# Interface substitutions in a minibinder against SsuB

The starting design was a 64-residue minibinder with two helices laid against SsuB, the aliphatic sulfonates import ATP-binding protein of Peptoniphilus.

Target sequence: MIVSLKNIYKSFKNKKVFENFSLEIGENEKVAIIGKTGVGKTTLINLILKNIEADKGQVFVTDKISVVFQENRLLEDFTAYENLNIICPMTKEKCEEYLSLMKLDGNADTLVKNLSGGMKRRLALLRALIYPCQLLILDEAVREIDDETRKVILDSIKLFLDKKTLIYISHDYDDIKKLGIERVINLDEKI

Starting binder sequence: GKSERQLLEELLDALMDLLNAFKRSENALKAAGADERDVEMARKGMLATIRMIQDTTAKIFGSN

Computed backbone of the complex, before any changes:
């Protein structure tokens, strides 16, 4: 079992976000989480990351997690290669292979501060994908990417999903379908 | 109070800032023609900071 939330209650300032909510995600499952803004997607992720505690119920989560939700944690005065190599040591040749998966080929020696915002976001995504984990959490990871680039990025993400549990948070059902995710949890229906 | 995850993320941000500062120092020393000993001290600082980043990242990503 990778994630187990049993009989979860969570409220903020008397707003009930979860009331007797349960969710279990097993090894190698690919799960999408959808719902309206404010329905509890962020609260659910924060419970899974143990950033907050449930008011009642039981939480179990694997300790081997990789998460993508902050694009500005890059080392701006270092190259793209150095940013990846510090976290996960690799050859320059392997780095170029990874960069090409994110349409960043040719940028191994480029300082991160010289990348566009979209390029920085794709580099941060790549760093999270190469980090060893049992549970990968992608929160709006391909938002605001043009359709042609997004298709390439989604195909690349699939290469990293073998033998990993995935939680994918997105409003875009086409992304969910392209990733081959069969289990969709709609938090609008959790009541 | 702050969660353990939040504290680790703040530490990681500070370590990344420190690493950038060591890199800028190394670049400035090289540009000034500084003695190799001074450049090597900046490099030692970068290496130590990289190890701390790796330890902190492992805790953030592997601790849940």

The binder's first helix followed a target loop, setting Asp13, Met16, Leu19, Lys23 and Arg24 against target Arg73, Leu75, Asp77 and Phe78. Its second helix lay across target Ile86 and Tyr131, and its C-terminal tail formed backbone hydrogen bonds with target Asp63.

All structures and binding outcomes here were computed, and none was measured experimentally. Each candidate carried one or more binder substitutions and was compared with the incumbent, the best design up to that point.

## The end of the second helix and the tail

The first candidate, Phe61Ser, removed a ring that rested on target Tyr131. By the model, it was about as likely to bind as the starting design, which remained the incumbent. Ser61 only grazed target Pro132, while binder Asn20 gained contact with target Leu75. The ring apparently contributed little.

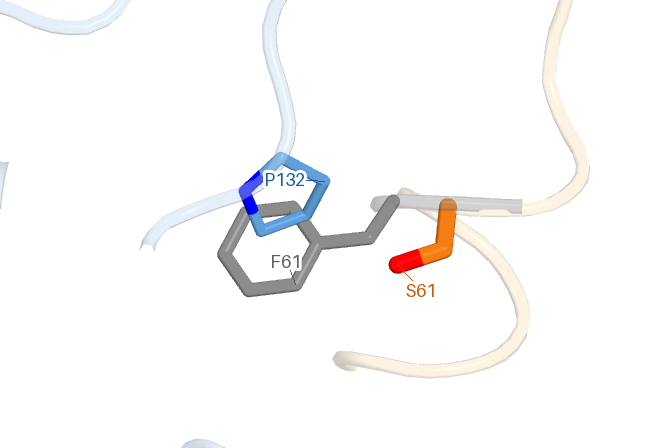
Phe61Ser beside target Pro132, with the old side chain in gray, the new one in orange and the target in blue. Here and below, any dashes link polar atoms that lie close in one sampled model; the text goes by what most predictions agree on, which may be fewer bonds.

Phe61Ala replaced the same ring on target Tyr131 with a methyl group. The predicted likelihood of binding hardly moved, and the substitution was not kept. Ala61 lay against target Pro132 in a shifted pose, in which binder Thr57 left target Tyr131 and binder Ser3 and Arg5 reached target Asp63. These gains and losses may have offset one another.

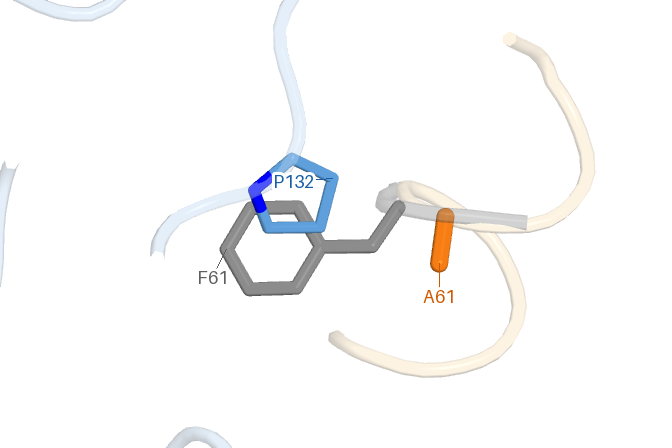
Phe61Ala beside target Pro132.

Asn64Trp changed the binder's terminal residue, whose backbone hydrogen-bonded to that of target Asp63. The model found binding about equally likely, so the incumbent stood. The tryptophan lay against target Cys88, Tyr131 and Pro132, and binder Asp17 and Asn20 gained contacts along the target loop, but the terminal backbone bond disappeared. Packing at a potentially mobile chain end may have been worth little.

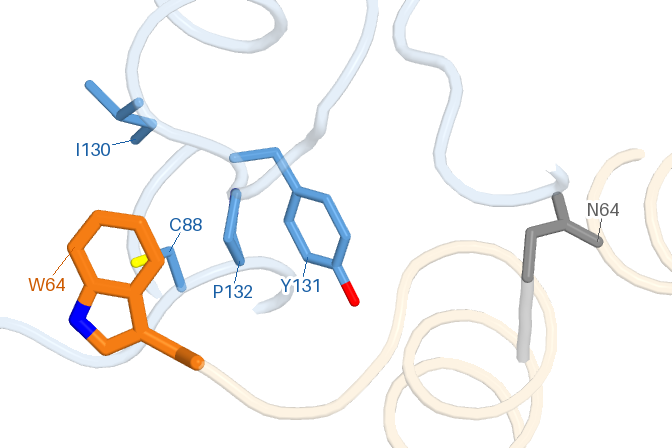
Asn64Trp with target Cys88, Ile130, Tyr131 and Pro132.

## The helix faces around target Leu75, Phe78 and Ile86

Lys23Leu and Gln54Phe were introduced together. The lysine had leaned on target Phe78, and the glutamine had both touched target Ile86 and hydrogen-bonded to its backbone. This candidate was less likely to bind, by the model, and was set aside. No reliable bound arrangement emerged, and the pair alone could not show which substitution was responsible.

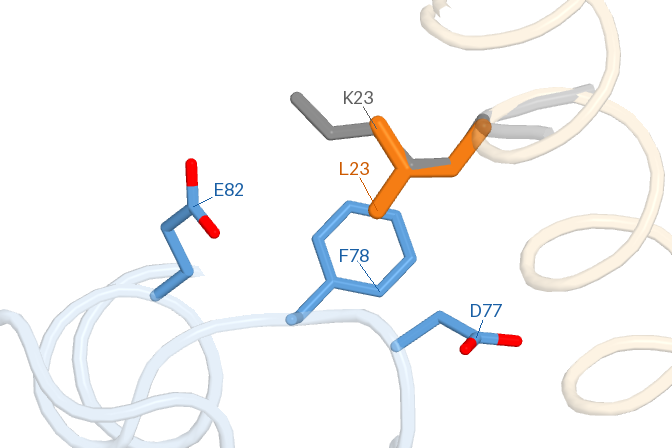
Lys23Leu with target Asp77, Phe78 and Glu82.

Gln54Phe was then made alone, again replacing the glutamine bonded to target Ile86. Binding was predicted to be less likely than for the incumbent, and the binder's placement was uncertain. This substitution was thus enough to cause a decline, plausibly because phenylalanine is bulkier and its side chain cannot hydrogen-bond to the target backbone. The effect of Lys23Leu remained unknown.

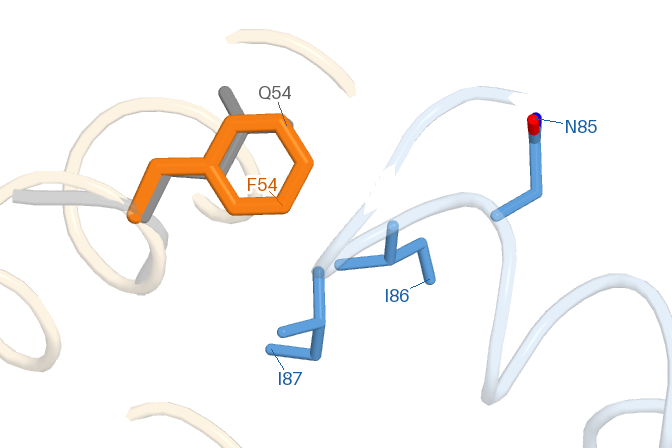
Gln54Phe with target Asn85, Ile86 and Ile87.

The next candidate combined Asn20Tyr with Ser63Arg. Binder Asn20 had brushed the target loop from Leu75 to Phe78, and binder Ser63 had made only marginal contact with target Asp63. The model rated the pair less likely to bind, and neither was retained. It gave no dependable pose. Tyrosine may have crowded the loop, but the arginine could equally have been at fault.

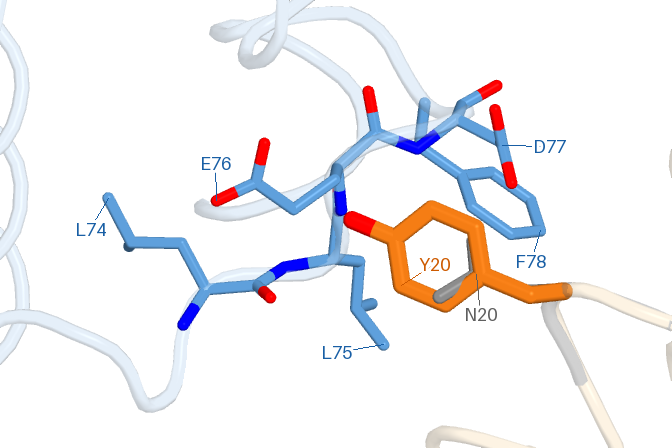
Asn20Tyr with the target loop from Leu74 to Phe78.

Met16Phe put a ring in place of the methionine lying against target Arg73 and Leu75. The modelled chance of binding was essentially unchanged, and methionine stayed. Phe16 kept the same partners, while the backbone of binder Thr57 gained a hydrogen bond to target Tyr131. The site seemed to accept either hydrophobic shape.

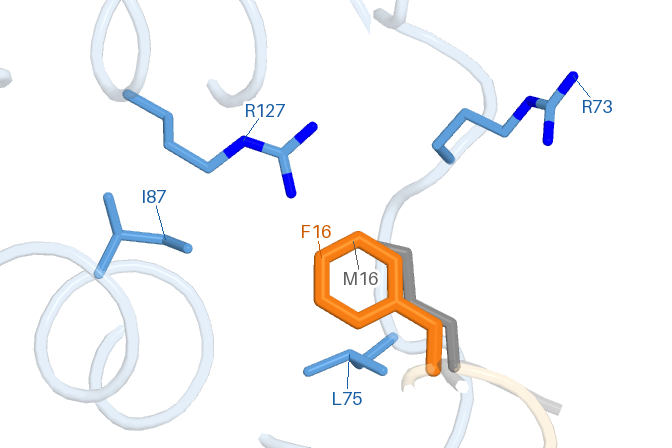
Met16Phe with target Arg73, Leu75, Ile87 and Arg127.

One helical turn further on, Leu19Phe enlarged a side chain that met target Leu75 and Phe78. This candidate was far less likely to bind in the model and was dropped. It could not be placed on the target with confidence, so the explanation was tentative: there was probably too little room for a rigid ring.

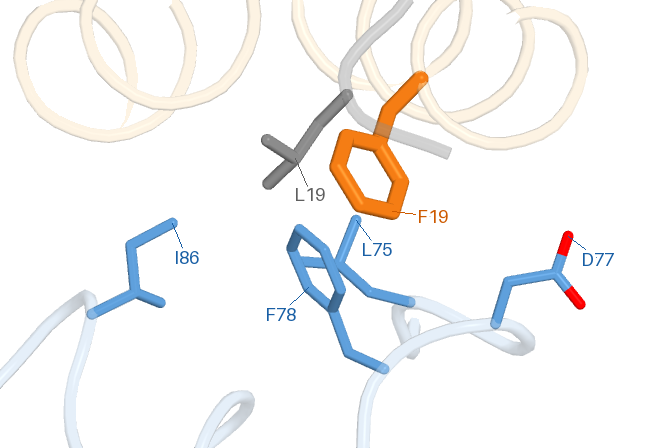
Leu19Phe with target Leu75, Asp77, Phe78 and Ile86.

## The surface around target Ser66, Tyr131 and Pro132

Phe61His exchanged the ring on target Tyr131 for a smaller, polar one. The model judged this candidate more likely to bind, and it became the incumbent. His61 still touched target Tyr131 and also contacted and hydrogen-bonded to target Ser66. Elsewhere, binder Ser3 bonded to target Asn51, and binder Met16 and Asn20 reached target Leu74 and Leu75, respectively. Histidine may have suited this partly polar surface by combining a ring with hydrogen bonding, which phenylalanine, serine and alanine could not do.

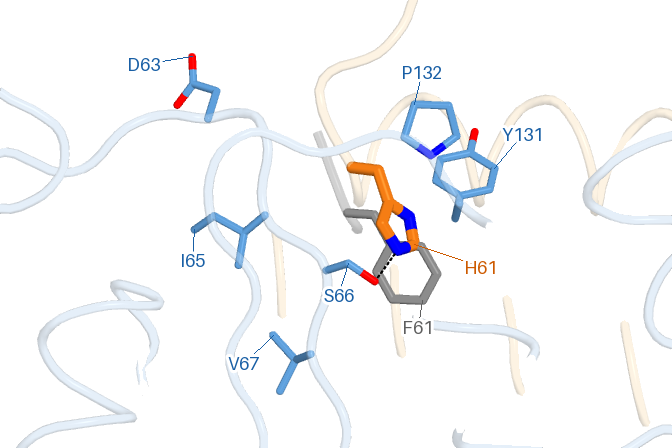
Phe61His with target residues including Ser66, Tyr131 and Pro132.

On that background, Ser63His altered a tail residue that only skimmed target Tyr131 and Pro132. Binding became more likely by the model, and both histidines were carried forward. His63 settled against target Lys64, Tyr131 and Pro132 and hydrogen-bonded to the proline's backbone, while the backbone of binder Gly62 bonded to target Asp63 and Lys64. The larger side chain probably helped anchor the tail.

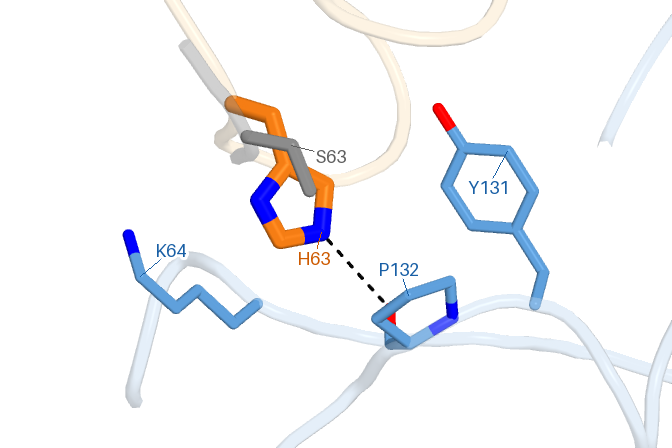
Ser63His with target Lys64, Tyr131 and Pro132.

## The target surface from Arg73 to Glu82

Asp17Pro replaced a first-helix residue that formed a salt bridge with target Arg73 in the incumbent. Binding was computed to be far less likely, and the aspartate was kept. Pro17 had no stable contact with the target, and binder Met16 lost its hold on target Arg73 and Leu74, although binder Glu9 and Asp13 now paired with that arginine. Proline lacks the backbone amide hydrogen that a helix uses, so it probably distorted the helix as well as removing a charge.

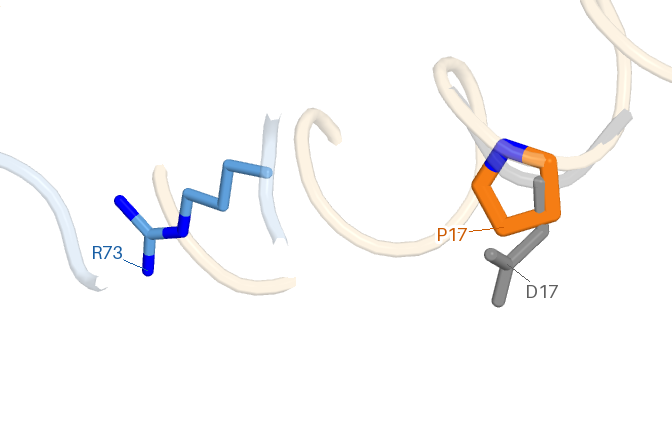
Asp17Pro beside target Arg73.

Leu19Ala shortened the side chain that rested on target Leu75 and Phe78. The resulting design was more likely to bind, according to the model, and took over as incumbent. Ala19 touched only target Phe78, but binder Met46 and Ile50 now reached that ring too, and binder Asn20 met target Asp77. A small residue apparently let both helices close around the target loop, consistent with the result for Leu19Phe.

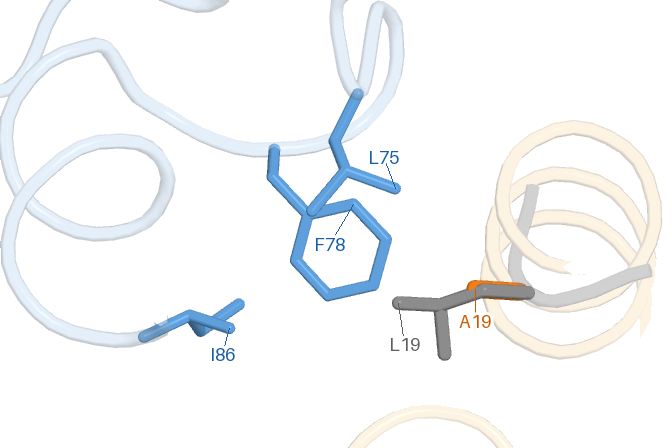
Leu19Ala with target Leu75, Phe78 and Ile86.

Asn20Asp and Lys23Arg came as a pair. The asparagine had touched target Leu75 and Asp77 and hydrogen-bonded to the backbone of target Glu76 and Asp77, while the lysine had lain along target Asp77 and Phe78. Together the substitutions raised the predicted likelihood of binding, and both entered the incumbent.

Binder Asp20 preserved the backbone bonds and added a salt bridge to target Arg73. Binder Arg23 kept the lysine's contacts and added a salt bridge to target Glu82. These charge pairs presumably outweighed the closeness of Asp20 to the like-charged target Asp77 and the loss of packing between binder Asp13 and target Arg73. Neither substitution could be credited separately.

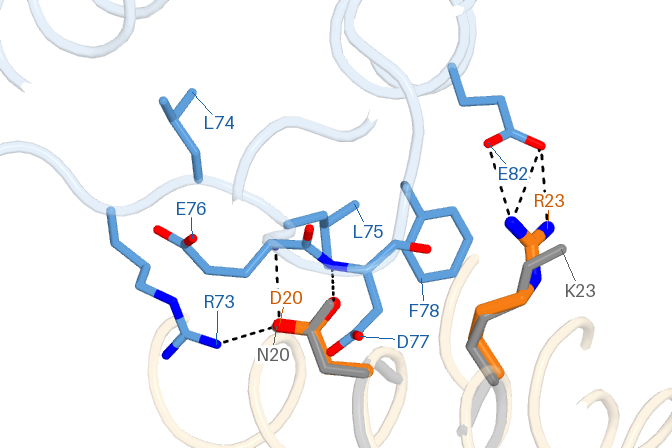
Asn20Asp and Lys23Arg with target Arg73 through Phe78 and Glu82.

Ala19Met placed a long, flexible side chain where alanine touched target Phe78. By the model, binding was far less likely, and alanine remained. Met19 reached both target Leu75 and Phe78, but binder Asp20, Ile50 and Gln54 lost their packing against target Glu76, Phe78 and Ile86, respectively. Even flexible bulk at this position seemed to hold neighbouring residues away from the target.

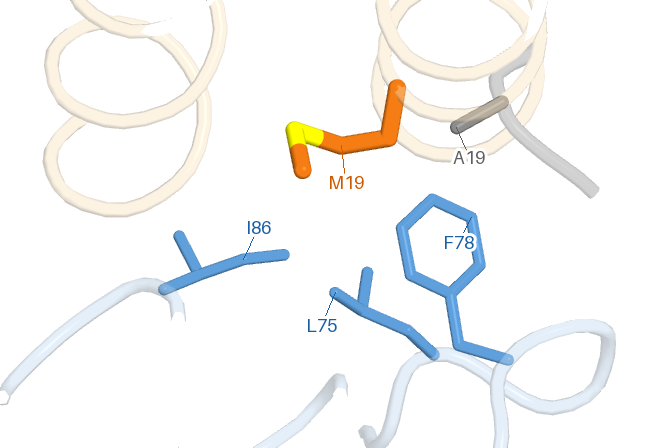
Ala19Met with target Leu75, Phe78 and Ile86.

Lys44Gln and Met46Lys both changed the second helix, where Lys44 had no persistent target partner and Met46 touched target Phe78. The candidate was about as likely to bind as the incumbent in the model and was not adopted. Gln44 also lacked a steady partner, Lys46 kept the contact with the ring, and binder Arg23 gained a hydrogen bond to the backbone of target Asp77. The hydrocarbon portion of lysine may have stood in for methionine.

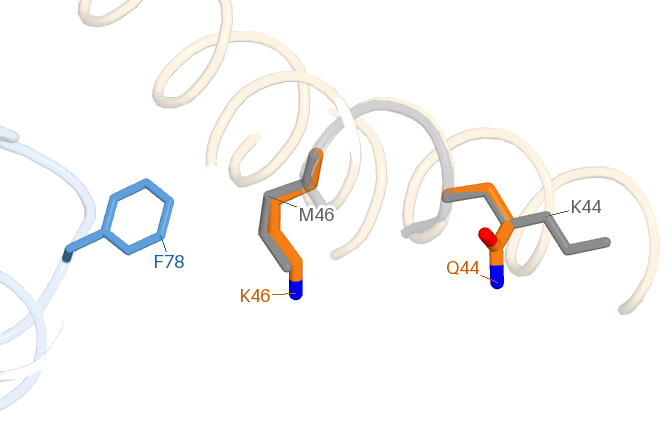
Met46Lys and Lys44Gln with target Phe78.

Arg23His replaced the arginine that lay along target Asp77 and Phe78 and paired with target Glu82. The model made this candidate less likely to bind, leaving the incumbent in place. His23 retained only the contact with target Phe78. Being shorter and mostly uncharged, histidine was probably unable to sustain the salt bridge.

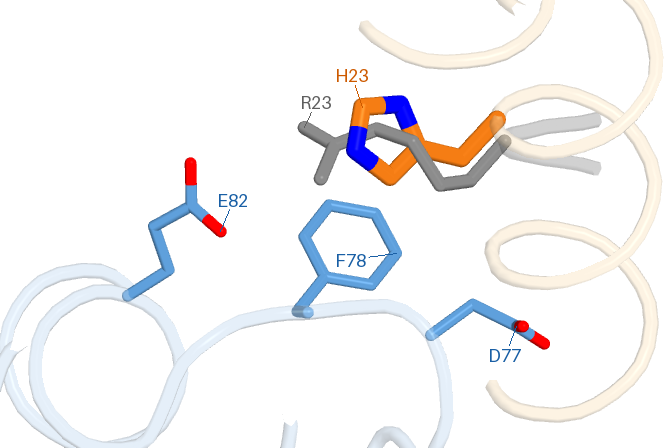
Arg23His with target Asp77, Phe78 and Glu82.

## The whole interface

The best design carried Leu19Ala, Asn20Asp, Lys23Arg, Phe61His and Ser63His. By the model, it was far more likely to bind than the starting design, and its interface was predicted with confidence.

Final binder sequence: GKSERQLLEELLDALMDLADAFRRSENALKAAGADERDVEMARKGMLATIRMIQDTTAKIHGHN

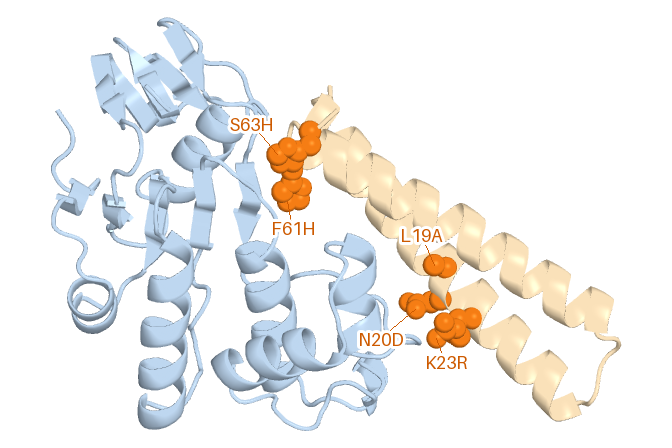
The final complex, with the target in pale blue, the binder in pale orange and the side chains that differ from the start as orange spheres.

Along the first helix, the predictions favored a hydrophobic centre bordered by complementary charges. Methionine or phenylalanine served at binder position 16, while a small alanine at 19 appeared to let binder Met46 and Ile50 share target Phe78. In the preferred design, aspartates at binder positions 17 and 20 paired with target Arg73, and arginines at 23 and 24 with target Glu82 and Asp77, respectively.

On the second helix and tail, they favored side chains able both to pack and to hydrogen-bond: glutamine at 54 against target Ile86, and histidines at 61 and 63 around target Tyr131. They weighed most heavily against proline at binder position 17 and bulk at 19, and also against phenylalanine at 54 and histidine at 23.